# Fitting a helical minibinder to the RimM PRC barrel

How does a small protein hold on to a surface where oily side chains, charged groups and exposed backbone lie side by side? Covering a nonpolar group releases ordered water, while covering a polar one costs hydrogen bonds that need replacing. Our site poses this problem across the strands and loops of the PRC barrel domain of ribosome maturation factor RimM from Chromobacterium violaceum.

The target sequence is: DGEYYWADLIGLSVVNQQGETLGKVDSLLETGANDVLVVKGGDGQQRLIPFVDQYVLEVVPAEGRILVDWGLDY

The starting binder, 79 residues long, is: GSEEMIRELIESLINMAINRAEKVREKGKDPSLVERALREFLEEITRVLREHPDDIPLIIEVLVKHQIRIMKAYKEAMQ

A model of the two together, with the target as the first chain:
């Protein structure tokens, strides 16, 4: 499952609190307690960001973005 | 399938670590913290894939943990 989240999340721009763009959501890995965003950046790097309140601060599909607590070089 | 996705994620993390170690070297600094973090990742992910090859949640947890450890090692090396 995850139809709602997959449809709403794929392709959203992932930005951090410093206004830096980390990439776009390529996929969501649905695991029990460990749901994870796979974020592909323009630098070719994939970032695995846990989909939890510690790291995912705001999901704003209407603006095409997800705000995260994650460093660009992190 | 999931095996191919996992392989791609592992390769991406290895490449990230190698690129970070090279960046440390290019700045004239010691990449050993990054190289050690990469070695620790390879040791753990190899063991987990051998002992728990179908435990996708565990494999993802290991990838996330070591992604964070490698980036922390990089930041420390660049201080």
């Amino acid at each position: 499952d995850g139809e709602y989240y997959w449809a709403d999340l794929i392709g959203l721009s992932v930005v951090n609190q410093q206004g830096e763009t980390l990439g776009k959501v390529d996929s969501l890995l649905e695991t029990g307690a460990n749901d994870v965003l796979v974020v592909k950046g323009g630098d070719g790097q994939q970032r695995l960001i846990p989909f939890v309140d510690q790291y995912v601060l705001e999901v704003v599909p209407a603006e095409g973005r997800i705000l995260v607590d994650w460093g660009l070089d992190y | 399938g999931s095996e191919e996705m996992i392989r791609e994620l592992i390769e991406s993390l290895i490449n990230m670590a190698i690129n970070r170690a090279e960046k440390v070297r290019e700045k004239g600094k010691d990449p050993s913290l990054v190289e050690r973090a990469l070695r620790e990742f390879l040791e753990e992910i190899t063991r987990v894939l051998r002992e728990h090859p179908d435990d996708i949640p565990l494999i993802i947890e290991v990838l996330v943990k070591h992604q964070i450890r490698i980036m922390k090692a990089y930041k420390e090396a660049m201080q």

Every structure and every effect on binding described here is computed rather than measured. Each round makes a mutation in the best design so far and is judged against that design.

## Met71Gln

Met71, on the binder's third helix, rests against target loop residues Asp73 and Tyr74. Is glutamine here a predicted upgrade or downgrade for binding? A large downgrade. The variant has no reliable bound structure. Glutamine is similar in length to methionine, so its polar amide is the likely trouble.

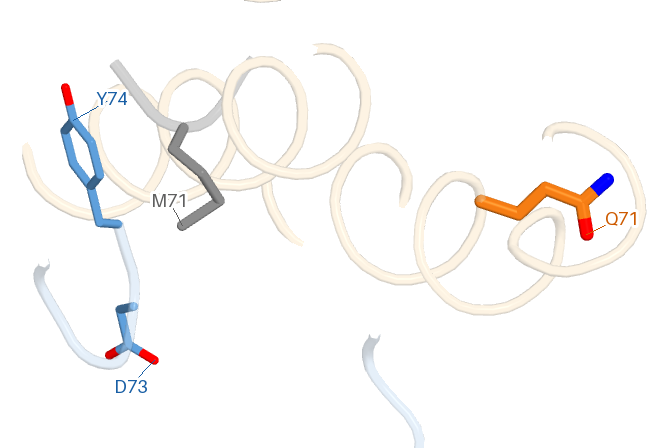
Met71Gln is overlaid on the earlier pose, with the old side chain gray, the new one orange, and target Asp73 and Tyr74 blue. The close-ups each come from a single predicted structure, whose polar contacts are dashed; only those that persist from model to model count as bonds in the text.

## Leu9Ser

Leu9, on the binder's first helix, lies against target strand residues Gln46 and Leu48. In which direction does Leu9Ser push predicted binding? Steeply downward. The binder can no longer be placed with confidence, probably because small, polar serine cannot cover the surface that leucine does.

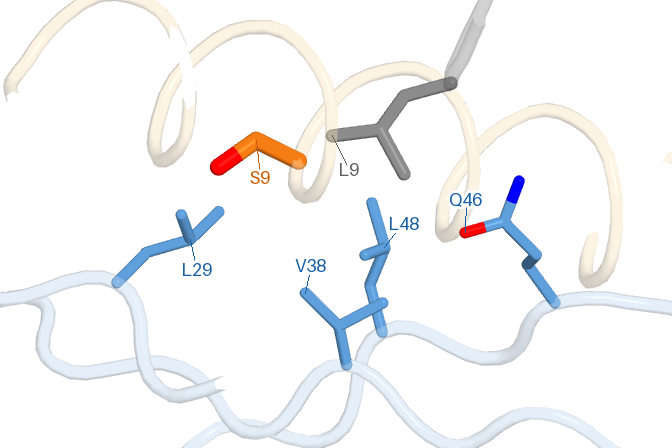
Leu9Ser is overlaid on the earlier pose near target Leu29, Val38, Gln46 and Leu48.

## Ser12Asp

Ser12, on the binder's first helix, hydrogen-bonds to the backbone of target Gln46. Which label fits the prediction for Ser12Asp: beneficial, detrimental or neutral? Neutral, so serine stays. Aspartate only grazes Gln46, while binder Met71 gains contact with target Trp70. The hydrogen bond appears dispensable, or its loss is offset.

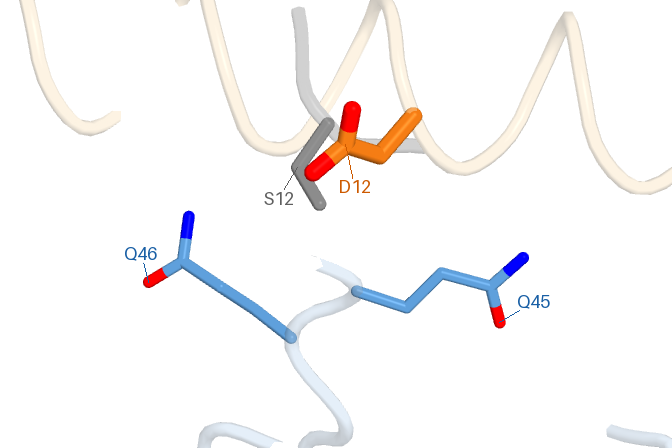
Ser12Asp appears beside target Gln45 and Gln46.

## Met71Lys

Return to binder Met71, against target Asp73 and Tyr74. Does Met71Lys leave modelled binding unchanged? No, it falls sharply, and no dependable complex emerges. Lysine could in principle pair with Asp73, but the position seems to need a nonpolar side chain more than a complementary charge.

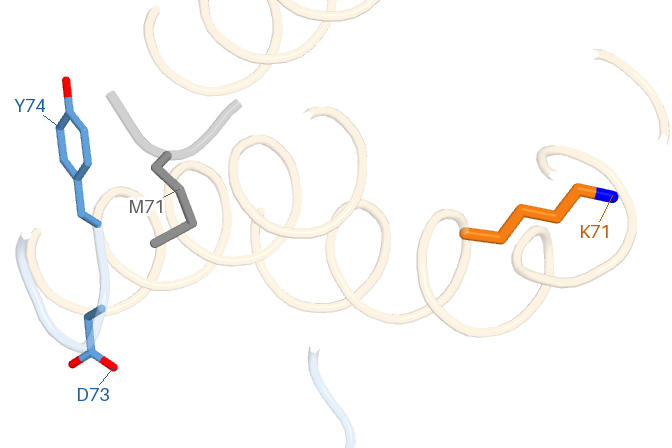
Met71Lys is overlaid on the earlier pose near target Asp73 and Tyr74.

## Leu63Val

Leu63, on the binder's third helix, touches target Leu48. Should we expect an upgrade or a downgrade from valine? The prediction is a downgrade, with the binder's placement uncertain. Valine is shorter and less comfortable in a helix, and either property could be responsible.

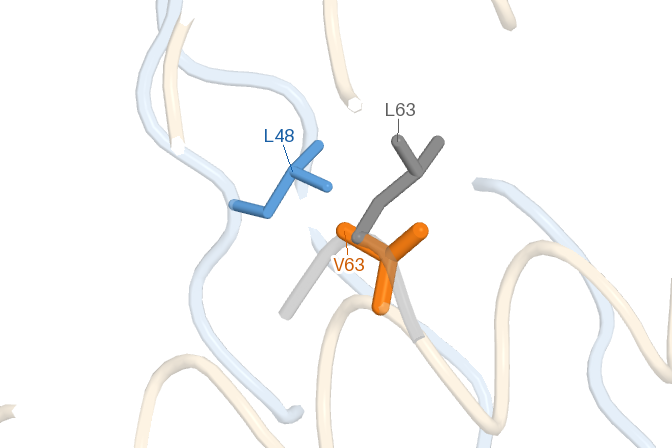
Leu63Val appears beside target Leu48.

## Leu9Asn

Consider again binder Leu9, which covers target Gln46 and Leu48. Which way does Leu9Asn move computed binding? Far downward, leaving no trustworthy bound arrangement. Asparagine is closer to leucine in size than serine is, which suggests that nonpolar character matters here.

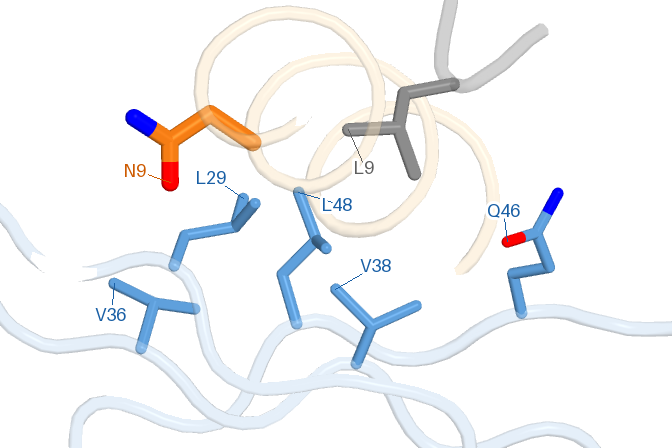
Leu9Asn is overlaid on the earlier pose near target Leu29, Val36, Val38, Gln46 and Leu48.

## Tyr74Phe

The binder has its own Tyr74, on the third helix, with no steady target contact. Is Tyr74Phe predicted to be beneficial, detrimental or neutral? Neutral, and tyrosine is kept. Phenylalanine merely brushes target Asp73, so the missing hydroxyl probably matters little to the interface.

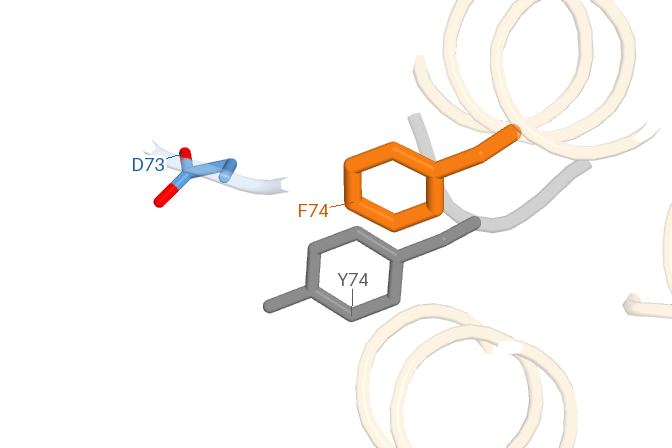
Binder mutation Tyr74Phe appears beside target Asp73.

## Met16Arg

Met16, on the binder's first helix, makes only glancing contact with target Gln45. Does arginine leave predicted binding where it is? No, it drops a long way, and the complex becomes uncertain. So faint an original contact does not explain so large a loss.

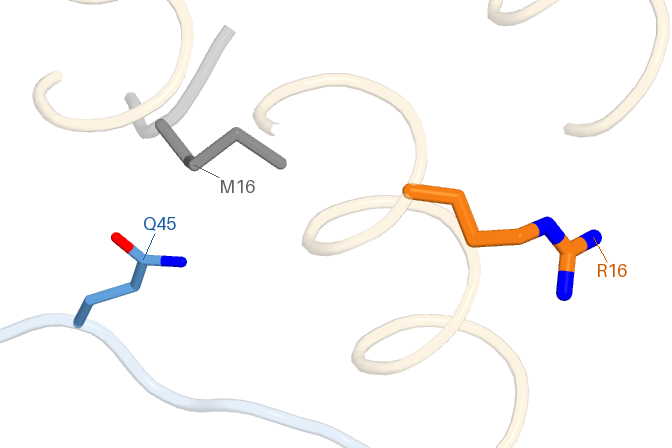
Met16Arg is overlaid on the earlier pose near target Gln45.

## Ser12Leu

Binder Ser12 still hydrogen-bonds to the backbone of target Gln46. Is Ser12Leu an upgrade or a downgrade in modelled binding? A downgrade, with no settled placement on the target. Aspartate gives up the same bond without penalty, so leucine's bulk or oiliness beside polar backbone is the likelier cause.

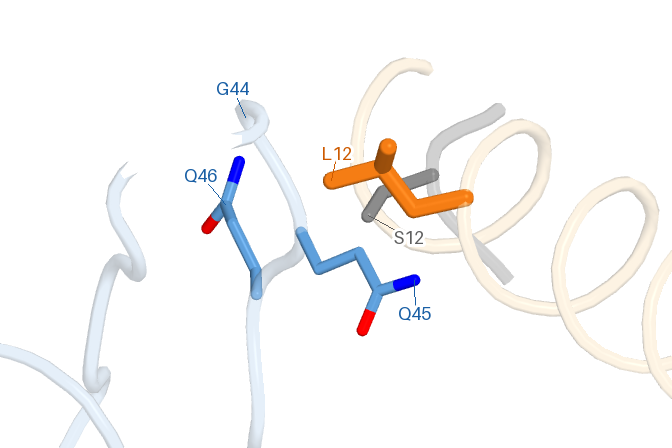
Ser12Leu appears beside target Gly44, Gln45 and Gln46.

## Ile60Val

Ile60, on the binder's third helix, sits on target strand residues Leu29 and Val36. In which direction does Ile60Val push predicted binding? Upward, making this the best design so far. Valine keeps both contacts and adds target Thr31. Removing one carbon may let the helix settle more snugly.

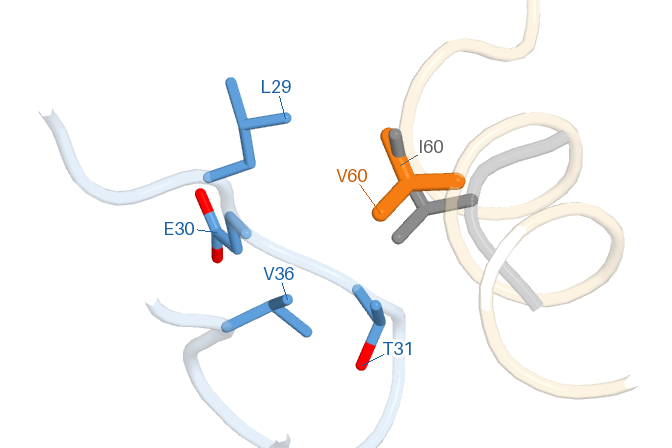
Ile60Val appears beside target Leu29, Glu30, Thr31 and Val36.

## Ile68Phe

Farther along that helix, binder Ile68 meets target Trp70. Would you call Ile68Phe beneficial, detrimental or neutral? It is predicted to be beneficial, and it is carried forward with Val60. The ring reaches target Pro50 and Tyr55 as well as Trp70, although binder Val64 loses contact with Pro50. A broad aromatic face plausibly suits this cluster of rings.

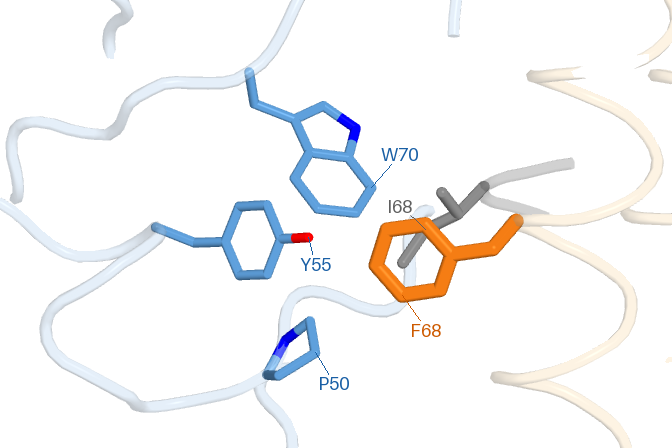
Ile68Phe appears among target Pro50, Tyr55 and Trp70.

## Met5Phe

Met5, early in the binder's first helix, leans on target Leu29. Does Met5Phe leave computed binding unchanged? No, it goes down, so methionine stays. Phenylalanine keeps Leu29 and adds target Val38, but binder Arg20 now lies near target Arg47. Repulsion between those positive charges may outweigh the added packing.

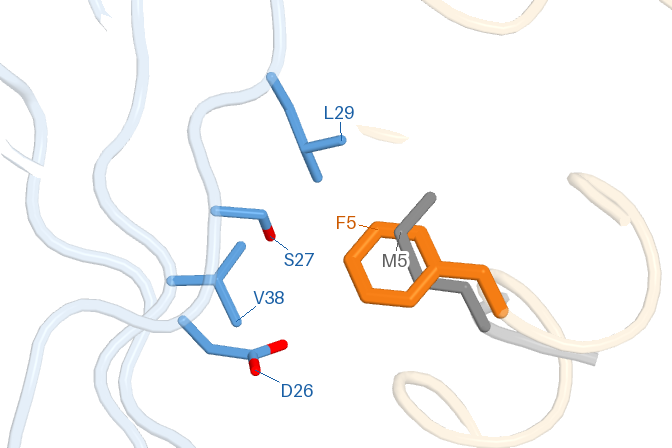
Met5Phe appears beside target Asp26, Ser27, Leu29 and Val38.

## Pro57Arg

Pro57, early in the binder's third helix, touches target loop residue Thr31. Is arginine a predicted upgrade or downgrade? A severe downgrade. Arginine still touches Thr31, and binder Arg20 again approaches target Arg47. That repulsion may contribute, as may the loss of proline's rigidity.

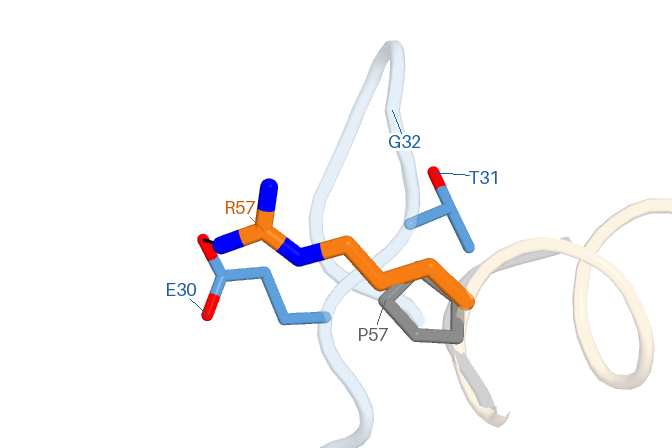
Pro57Arg appears beside target Glu30, Thr31 and Gly32.

## Gln67Leu

Gln67, on the binder's third helix, lies against target Leu48 and hydrogen-bonds to its backbone. Which way does Gln67Leu send predicted binding? Strongly upward, and it joins Val60 and Phe68 in the best design so far.

Leucine gives up the hydrogen bond and nestles against target Val36, Leu48 and Pro50, a nonpolar patch that probably suits it better than an amide. The binder also shifts. Its Glu8 gains a salt bridge with target Lys40 and a backbone hydrogen bond to target Gln46, while its Leu9 moves from target Gln46 to Leu29. Binder Met5 and Pro57 lose their contacts with target Leu29 and Thr31, respectively. The gain may reflect this reseating as well as the local fit.

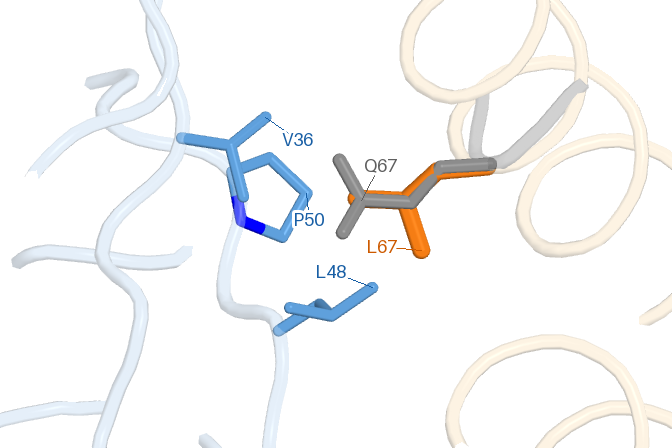
Gln67Leu appears beside target Val36, Leu48 and Pro50, with the old binder overlaid on the new pose.

## Leu67Pro

Binder Leu67 now covers target Val36, Leu48 and Pro50. Which word describes the computed effect of Leu67Pro: beneficial, detrimental or neutral? Detrimental, and heavily so. No convincing complex is found. Proline lacks the backbone NH needed in mid-helix, so it probably distorts the helix while also removing leucine's packing.

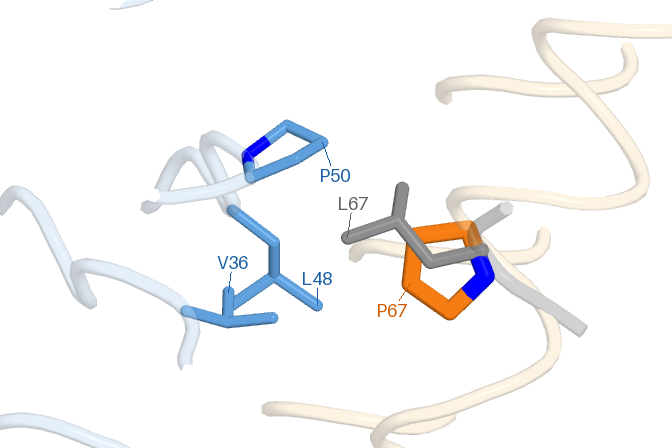
Leu67Pro is overlaid on the earlier pose near target Val36, Leu48 and Pro50.

## Met71Lys in the shifted pose

Binder Met71 now lies among target Tyr55, Trp70 and Tyr74. In this setting, does Met71Lys leave predicted binding unchanged? No, it again falls steeply, with no reliable placement. Aromatic rings can attract a positive charge, but stripping water from lysine likely costs more than they return.

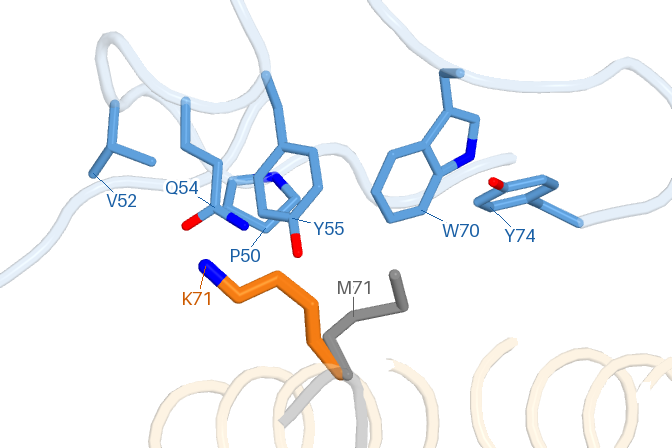
Met71Lys is overlaid on the earlier pose near target Pro50, Val52, Gln54, Tyr55, Trp70 and Tyr74.

## What this target wants from a binder

The best design overall carries Ile60Val, Ile68Phe and Gln67Leu. It is predicted to bind far better than the starting design, through a confidently modelled interface.

Its sequence is: GSEEMIRELIESLINMAINRAEKVREKGKDPSLVERALREFLEEITRVLREHPDDIPLIVEVLVKHLFRIMKAYKEAMQ

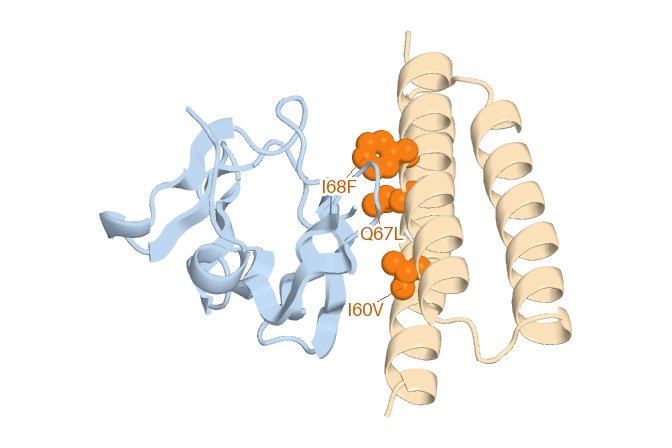
The final complex shows the target in pale blue and the binder in pale orange, with the side chains changed by Ile60Val, Gln67Leu and Ile68Phe as orange spheres.

The predictions favor a nonpolar face on the binder's third helix. Val64 covers target Leu29, Thr31 and Val36, and Leu67 covers target Val36, Leu48 and Pro50. The aromatic Phe68 ends up against target Asn34, Pro50 and Val52, while flexible Met71 fits among target Tyr55, Trp70 and Tyr74. Preferred size depends on position: as tested before the shift, valine is favored over isoleucine at binder position 60, but leucine over valine at 63.

The first helix adds nonpolar contacts, with Leu9 on target Leu29 and Met16 on target Tyr74. It also supplies polar partners. Its Glu8 pairs with target Lys40, its small Ser12 hydrogen-bonds to target Gln46, and its Asn19, Arg20 and Lys23 engage target Asp73. Of these polar positions, only 12 is tested by mutation.

The predictions disfavor polar replacements for binder Leu9, polar or charged ones for Met71, arginine at 16 or 57, leucine at 12, phenylalanine at 5 and proline at 67. They also suggest keeping binder Arg20 away from target Arg47. What they favor overall is an intact helix laying well-fitted nonpolar side chains on the target's strands and aromatic loops, with complementary polar groups alongside.